# Mutational analysis of a nanobody against a Cytophagales heme NO-binding domain-containing protein

The nanobody covered a mostly helical surface of its target, a heme NO-binding domain-containing protein from Cytophagales. Aromatic and other nonpolar residues lay there beside charged side chains from the helices and adjoining loops.

Target sequence (possibly one domain of the protein): MPVQRQPIPYFTASLFSPSVHGSIFILLKRYVQTQYDHSTWVRLVETSGLGALDFNHKEVYPDAHIYALVGHAAEMTGIPAEKLQEKFGEYLVPDLMYIYGKLVDPAWRTLDMIEHTESVMHKRVRQDHAENRPPVLDVTRVSSQEVQINYVSDRRMGALAVGIVRGLATYFDEADQIVVEPTTSENGEHVQIRVRRI

Starting nanobody sequence: QLQLVESGGGLVQAGGSLRLSCTASGRPFSMGWFRQGPGKEREFVARINVFRGNTYYADSVKGRFTISRDNAKNTLYLQMNSLKSEDTAVYYCAALFGGGRFSRQDSLSWGKGTRVTVSS

Structure prediction before any mutation:
């Protein structure tokens, strides 16, 4: 029996977890089909060795499947994997907010949402075993106008986090007021994201 | 492959009304309408922020057109009242699925358009 860790299904499927909820893959499929076509999605899953999978929103899958899909998409398109992660992260936000919108304080804006995400992730990390080292996400509200995010993971998916932050700014109609400044380590495993309101 | 499918265009007499619909295959940040009249460039008509509900209109249609959205059906509507011959155009549904601004046309996804002809 899976342990009930969170009341919100998409939080446990977040890309900051070693187990990714099937809904993320369904959204990735929709993204590829609408930005490209169905045959592109078929080639992507076949090239990634995932062609037998039928992603189900009631299931979880290893986060390695995301890495495989993104890596092969980068090879197929010639677009850097980090850029594809960023675009997909932006794309996810309206669906995530549709699912979680009833749990969001209506007074919150971009910076408040980032803080809320850290609070939920912090509790979740404390509940997981060390054998599956989850990505570490640490968020600090440094002022009313600034949040700093530290993301550490051997999965190198920091650009997805950047995309989600940019998507939140767009969601709150703050895209021209929010500056997102990522700094990525040489091996890609440590990403610092400075998020400022100007 | 199109994320947006329009319907509801047609021939209508001046002073009449028409309702356009646009169904999205994903959840955009914002949706709206542009139109292109004969020999003209594509121009903004109206937009709505999908979740916050704010609406914006071009001056030429304000008070006559109403944009709305059915969140459950993921469907955008444009109610066009008091139609004039200058409203004759192909109407395009547009949506912002990625980050950015609706005012940047190259940031938008587009439908194929639906023709509206207003006869006197």
């Amino acid at each position: 029996m899976p342990v009930q860790r969170q009341p919100i299904p998409y939080f446990t499927a977040s890309l900051f977890s070693p187990s990714v909820h099937g809904s993320i893959f369904i959204l990735l499929k929709r993204y590829v089909q609408t930005q490209y076509d169905h045959s592109t999605w078929v080639r992507l899953v076949e090239t990634s060795g995932l062609g037998a999978l039928d992603f189900n929103h009631k299931e979880v899958y290893p986060d390695a499947h995301i890495y495989a899909l993104v890596g092969h998409a980068a090879e197929m398109t010639g677009i850097p994997a980090e850029k594809l992660q960023e675009k997909f992260g932006e794309y996810l936000v309206p669906d995530l907010m549709y699912i979680y919108g009833k749990l969001v304080d209506p007074a919150w804006r971009t910076l408040d949402m980032i803080e809320h995400t850290e609070s939920v992730m912090h509790k979740r990390v404390r509940q997981d075993h060390a054998e599956n080292r989850p990505p570490v996400l640490d968020v600090t509200r440094v002022s009313s106008q600034e949040v700093q995010i530290n993301y550490v993971s051997d999965r190198r998916m920091g650009a997805l986090a950047v995309g989600i932050v940019r998507g939140l700014a767009t969601y709150f109609d703050e895209a021209d007021q929010i500056v997102v400044e990522p700094t990525t380590s040489e091996n890609g495993e440590h990403v610092q994201i400075r998020v400022r309101r100007i | 492959q199109l994320q947006l499918v329009e319907s509801g265009g047609g021939l209508v007499q001046a002073g009449g009304s028409l309702r356009l619909s646009c169904t999205a295959s994903g959840r955009p940040f914002s949706m709206g309408w542009f139109r292109q009249g004969p020999g003209k460039e594509r121009e903004f008509v109206a937009r709505i922020n999908v979740f916050r509900g704010n609406t914006y209109y071009a001056d030429s249609v304000k008070g006559r057109f109403t944009i709305s959205r059915d969140n459950a059906k993921n469907t955008l509507y444009l109610q066009m009242n008091s139609l004039k011959s200058e409203d004759t155009a192909v109407y395009y549904c547009a949506a912002l699925f990625g980050g950015g601004r609706f005012s940047r046309q190259d940031s938008l996804s587009w439908g194929k358009g639906t023709r509206v002809t207003v006869s006197s």

Numbering ran sequentially along each chain and followed no antibody convention. All structures and effects on binding were computed, and represented plausible estimates rather than measurements.

In the starting complex, binder Phe29 lay in a patch between helices, formed by target Glu90, Val93, Pro94, Gly167, Thr170 and Tyr171. Each round mutated the best design so far, termed the template.

## 1. Round with p.Phe29Gln

The overall prediction for p.Phe29Gln was essentially unaffected binding. Whereas phenylalanine spanned the patch, glutamine packed only against target Pro94 and Thr170, but it added a hydrogen bond to the Glu90 backbone. Binder Arg52 and Arg101 also gained salt bridges to target Asp173 and Asp176, respectively. These polar gains may have offset the lost packing. The template was unchanged.

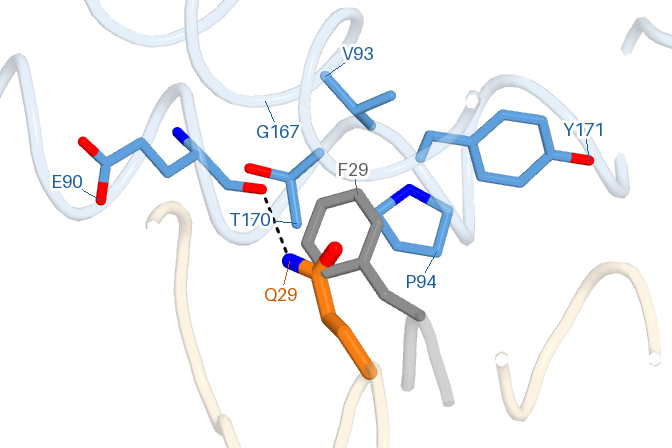
The p.Phe29Gln site, with the old side chain in gray, the new one in orange, and target Glu90, Val93, Pro94, Gly167, Thr170 and Tyr171 in blue. Throughout, dashed lines are the polar contacts of just the one model drawn; the text goes by what most predictions agree on, which may be fewer bonds.

## 2. Round with p.Asn49Tyr/p.Arg101Lys

For p.Asn49Tyr/p.Arg101Lys, predicted affinity was about flat. Binder Asn49 had hydrogen-bonded to target Asp173, whereas tyrosine simply rested against it. Binder Lys101 formed a salt bridge with target Asp176, which arginine had only grazed. Among other shifts, the backbone hydrogen bond from binder Gly100 to target Thr170 disappeared. Gains and losses may have cancelled, and neither mutation was kept.

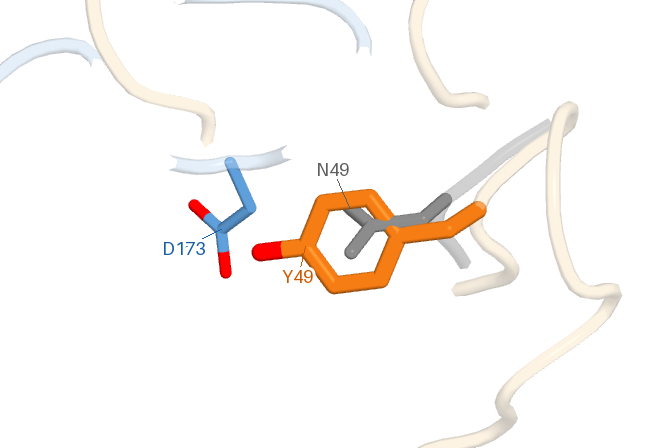
The p.Asn49Tyr site beside target Asp173.

## 3. Round with p.Phe29Leu

The mutation p.Phe29Leu gave a worse predicted binder. Leucine retained contact with target Pro94, Thr170 and Tyr171 but lost Glu90, Val93 and Gly167. It probably filled the patch less well than the flat ring, and its side chain could not supply glutamine's hydrogen bond. The salt bridge from binder Arg101 to target Asp176 appeared again but did not rescue the design. The template kept Phe29.

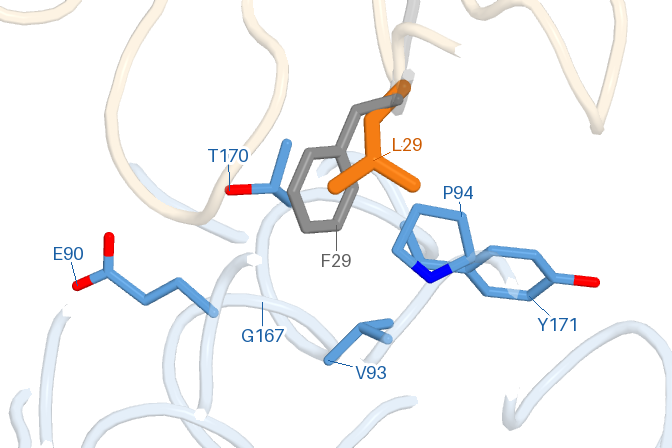
The p.Phe29Leu site among target Glu90, Val93, Pro94, Gly167, Thr170 and Tyr171.

## 4. Round with p.Arg27Thr

The computed estimate was that p.Arg27Thr weakened binding greatly. Binder Arg27 had lain against target Tyr98, and with threonine the nanobody could not be placed reliably on the target. A short, branched side chain plausibly lacked the reach to meet that ring. Arg27 was retained.

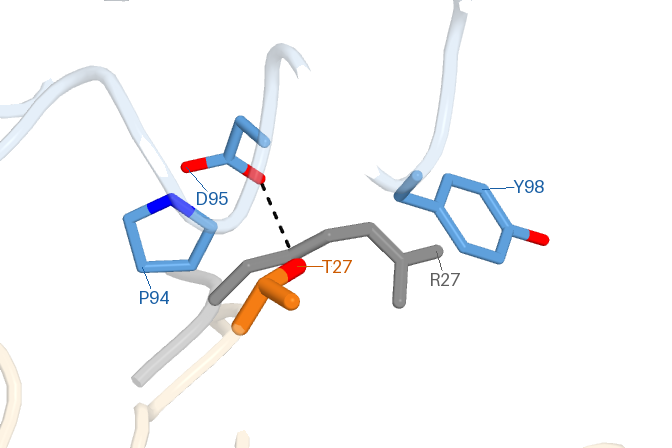
The p.Arg27Thr site with target Pro94, Asp95 and Tyr98.

## 5. Round with p.Arg52Tyr

When p.Arg52Tyr was examined, the prediction was sharply reduced binding. Binder Arg52 had contacted target Phe172 while sitting near the like charge of target Arg109. Tyrosine removed that potential repulsion, yet no dependable binding geometry emerged, leaving no new contacts to explain the loss. The arginine's charge may have been useful near target Asp173. The mutation was discarded.

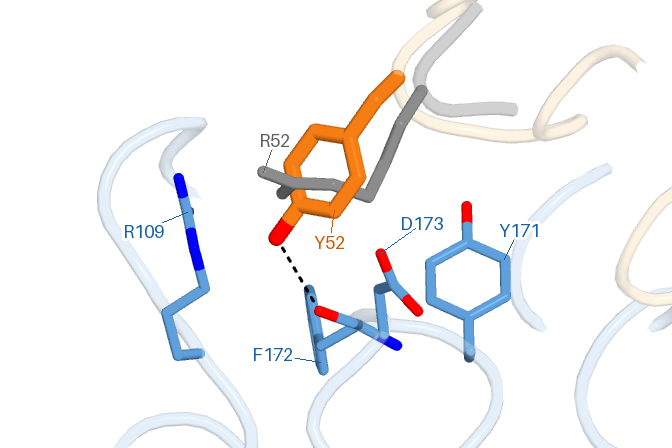
The p.Arg52Tyr site with target Arg109, Tyr171, Phe172 and Asp173.

## 6. Round with p.Phe29Lys

According to the structural model, p.Phe29Lys greatly decreased binding to the target. The variant's position on the target was too uncertain to assign contacts. Lysine presumably gave up the ring's broad packing and brought a charge into a largely nonpolar patch, a cost that nearby target Glu90 apparently did not repay. Phe29 again stayed in the template.

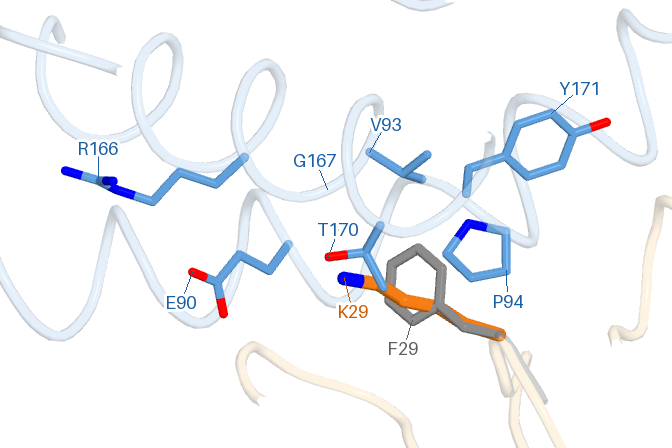
The p.Phe29Lys variant laid onto the earlier design's pose, with target Glu90, Val93, Pro94, Arg166, Gly167, Thr170 and Tyr171.

## 7. Round with p.Phe51Met

The overall prediction for p.Phe51Met was improved binding. Binder Phe51 had touched target Pro94 and Tyr171, whereas methionine kept Tyr171 and exchanged Pro94 for Tyr98. Its flexible, sulfur-containing side chain may have fitted these aromatic residues better than a rigid ring did. This variant became the template.

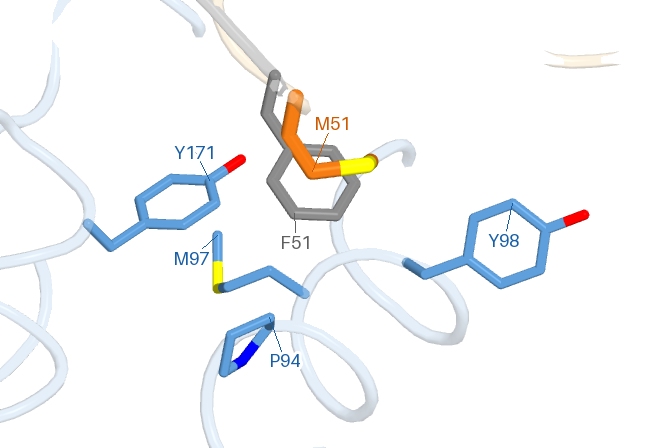
The p.Phe51Met site with target Pro94, Met97, Tyr98 and Tyr171.

## 8. Round with p.Gly99Asp

For p.Gly99Asp, predicted affinity was steeply down. The backbone of binder Gly99 had hydrogen-bonded to target Glu90, and the aspartate variant yielded no trustworthy complex. A carboxylate so close to Glu90 was probably repelled, and its bulk may also have been hard to accommodate. The mutation was not kept.

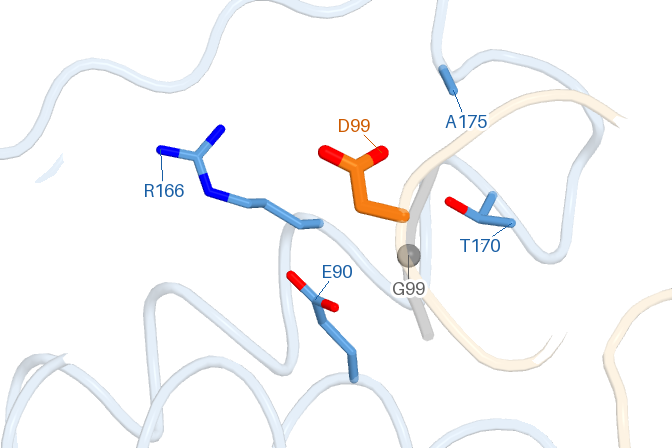
The p.Gly99Asp site with target Glu90, Arg166, Thr170 and Ala175.

## 9. Round with p.Phe29Tyr/p.Gly98Leu

The pair p.Phe29Tyr/p.Gly98Leu gave a better predicted binder. Binder Tyr29 preserved all the packing of phenylalanine and added a hydrogen bond to the target Glu90 backbone, as glutamine had. Binder Gly98 had only brushed target Glu90 and Thr170, whereas leucine extended a nonpolar surface to Lys87 and Tyr91.

At the binder's N terminus, Gln1 and Leu2 lost backbone hydrogen bonds to target Gln33, Thr34 and Tyr36, while binder Gln3 gained contact with Thr34. Either mutation, or both, could have produced the improvement. Both joined Met51 in the template.

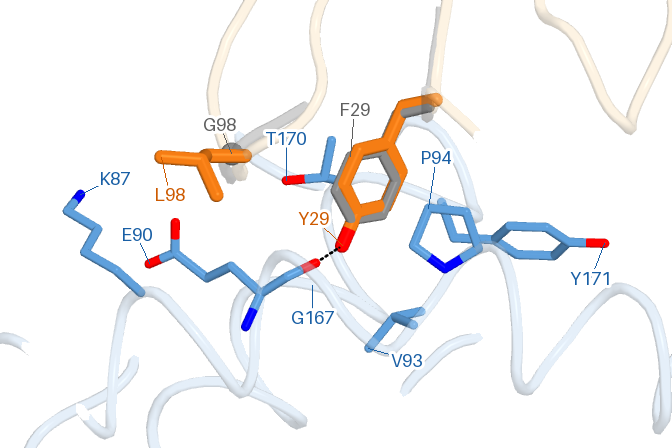
The p.Phe29Tyr/p.Gly98Leu sites with target Lys87, Glu90, Val93, Pro94, Gly167, Thr170 and Tyr171.

## 10. Round with p.Ser30Tyr

The computed estimate was that p.Ser30Tyr strengthened binding. Binder Ser30 had made no consistent contact, whereas tyrosine hydrogen-bonded to target Asp173, probably because its ring carried the hydroxyl farther out. Binder Tyr29 also gained a hydrogen bond to the target Gly167 backbone, and binder Leu98 came against target Glu90. The mutation was carried forward.

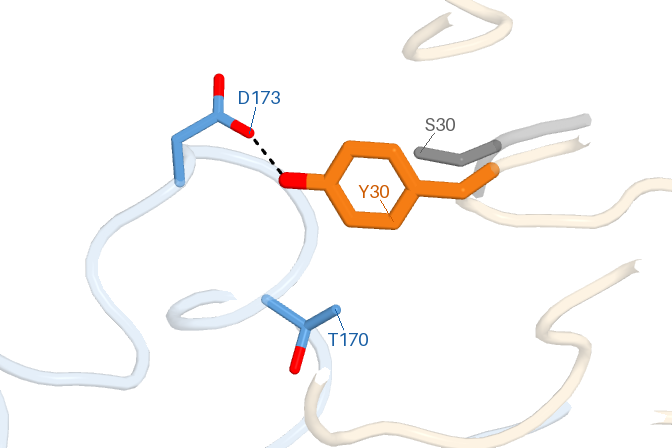
The p.Ser30Tyr site with target Thr170 and Asp173.

## 11. Round with p.Gly100His

When p.Gly100His was examined, the prediction was reduced binding. Histidine contacted target Thr170 and Ala175, but the backbone hydrogen bond that glycine had made to Thr170 was lost, as was the bond from binder Tyr29 to target Gly167. The added bulk may have displaced a loop that relied on a close backbone approach. The template kept Gly100.

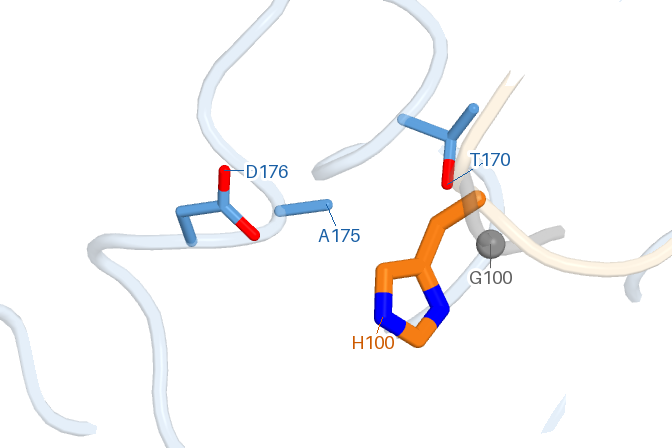
The p.Gly100His site with target Thr170, Ala175 and Asp176.

## 12. Round with p.Pro28Ala/p.Gly99Ala

According to the structural model, p.Pro28Ala/p.Gly99Ala increased binding to the target. Binder residue 28 made only marginal contact with target Pro94, both before and after. Binder Ala99 kept the backbone hydrogen bond to target Glu90 and added packing against Glu90 and Arg166. Elsewhere, binder Asn71 met target Tyr98, and binder Tyr29 lost its bond to target Gly167.

The new methyl group may have filled a small gap, although an effect of removing proline on loop shape could not be excluded. Both mutations entered the template.

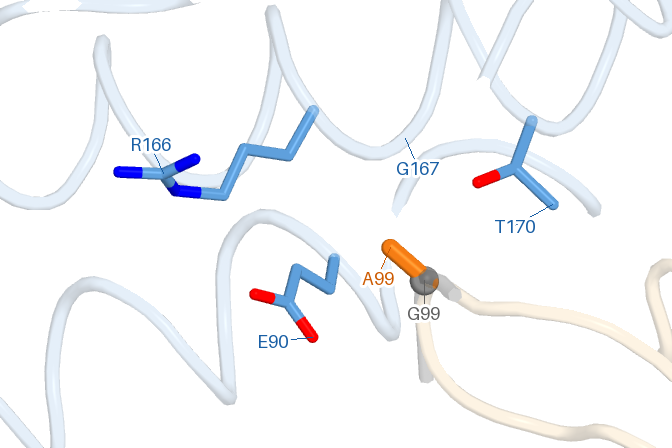
The p.Gly99Ala site with target Glu90, Arg166, Gly167 and Thr170.

## 13. Round with p.Arg27Lys/p.Tyr29Leu

The overall prediction for p.Arg27Lys/p.Tyr29Leu was much poorer binding. In this template, binder Arg27 lay along target Pro94, Asp95 and Tyr98 and formed a salt bridge with Asp95, while binder Tyr29 filled the central patch. The variant had no well-defined placement. Leucine, already unfavorable in round 3, lacked tyrosine's ring and hydroxyl, and lysine kept arginine's charge but not its flat guanidinium group. Their separate effects were unresolved, and neither was kept.

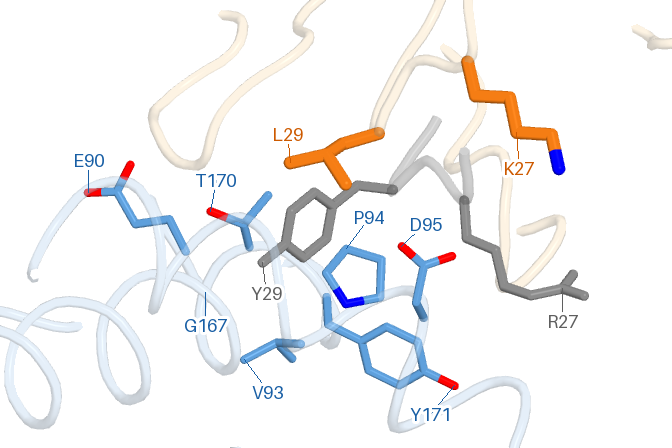
The p.Arg27Lys/p.Tyr29Leu sites with target Glu90, Val93, Pro94, Asp95, Gly167, Thr170 and Tyr171.

## 14. Round with p.Ala99Leu

For p.Ala99Leu, predicted affinity was down by a large margin. Leucine retained alanine's contacts and also reached target Gly167 and Thr170. However, binder Arg27 lost its salt bridge to target Asp95, binder Gly100 lost its hydrogen bond to target Thr170, and binder Leu98 exchanged target Glu90 for Tyr31. The larger side chain probably wedged neighboring interactions apart, so more local contact did not mean a better fit. Ala99 was retained.

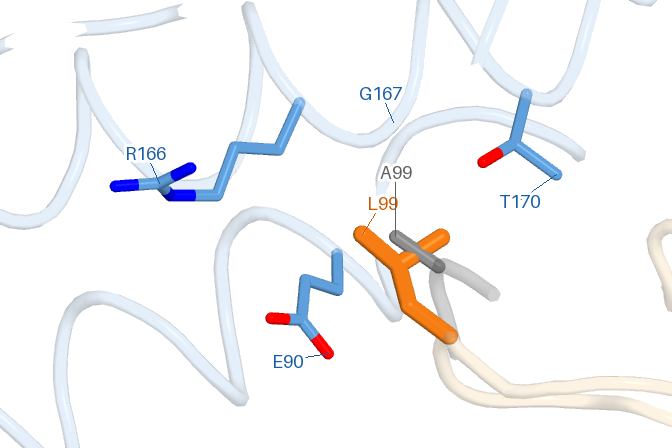
The p.Ala99Leu site with target Glu90, Arg166, Gly167 and Thr170.

## 15. Round with p.Gly26Ser

The mutation p.Gly26Ser gave no appreciable change in predicted binding. Glycine had scarcely reached target Arg30 and Tyr91, whereas serine rested against Tyr91 and hydrogen-bonded to it. Binder Phe97 lost its own contact with that residue, suggesting that one interaction had merely replaced another. The template was unchanged.

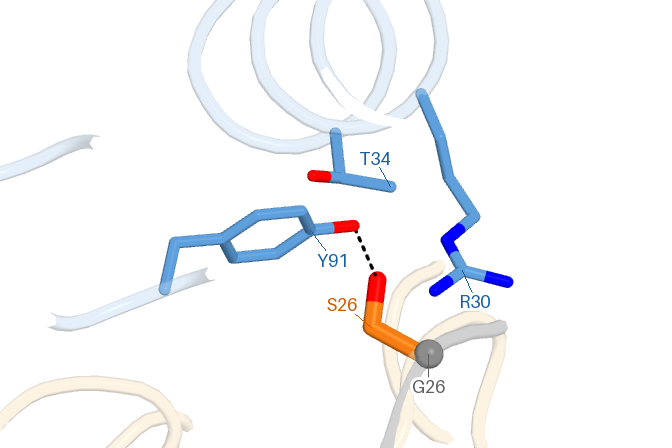
The p.Gly26Ser site with target Arg30, Thr34 and Tyr91.

## Final design and target preferences

The best design was the template from round 12, carrying p.Pro28Ala/p.Phe29Tyr/p.Ser30Tyr/p.Phe51Met/p.Gly98Leu/p.Gly99Ala. It was predicted to bind far better than the starting nanobody, and its interface was modelled with confidence.

Final nanobody sequence: QLQLVESGGGLVQAGGSLRLSCTASGRAYYMGWFRQGPGKEREFVARINVMRGNTYYADSVKGRFTISRDNAKNTLYLQMNSLKSEDTAVYYCAALFLAGRFSRQDSLSWGKGTRVTVSS

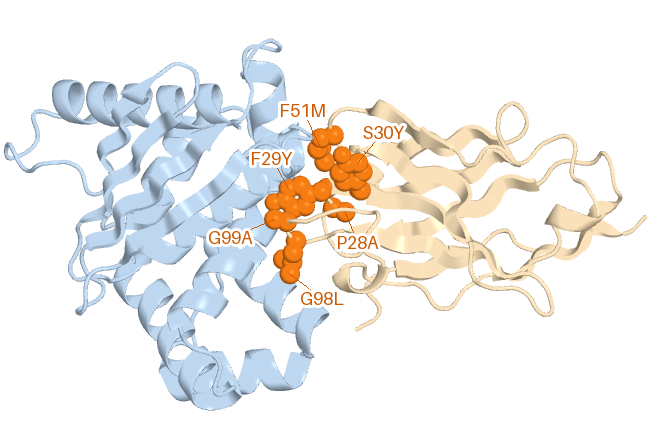
The whole final complex, with the target in pale blue, the binder in pale orange, and side chains that differ from the start as orange spheres.

The predictions favored an aromatic residue at binder position 29, covering the target patch around Pro94 and Tyr171, where tyrosine could also bond to the Glu90 backbone. Around it, they favored arginine at 27 for target Asp95 and Tyr98, and flexible, nonpolar methionine at 51 for target Tyr98 and Tyr171. The target's acidic loop was matched by hydrogen-bond donors and positive charges: binder Tyr30, Asn49 and Arg52 engaged Asp173, and binder Arg101 engaged Asp176.

Preferred size fell along binder positions 98 to 100. Leucine at 98 reached target Lys87 and Tyr91, while alanine at 99 and glycine at 100 allowed backbone hydrogen bonds to target Glu90 and Thr170. The benefits of binder Ala28, Tyr29, Leu98 and Ala99 were seen only in paired mutations.

The predictions argued against leucine or lysine at binder position 29, threonine at 27, tyrosine at 52, an acidic or large side chain at 99, and a bulky one such as histidine at 100.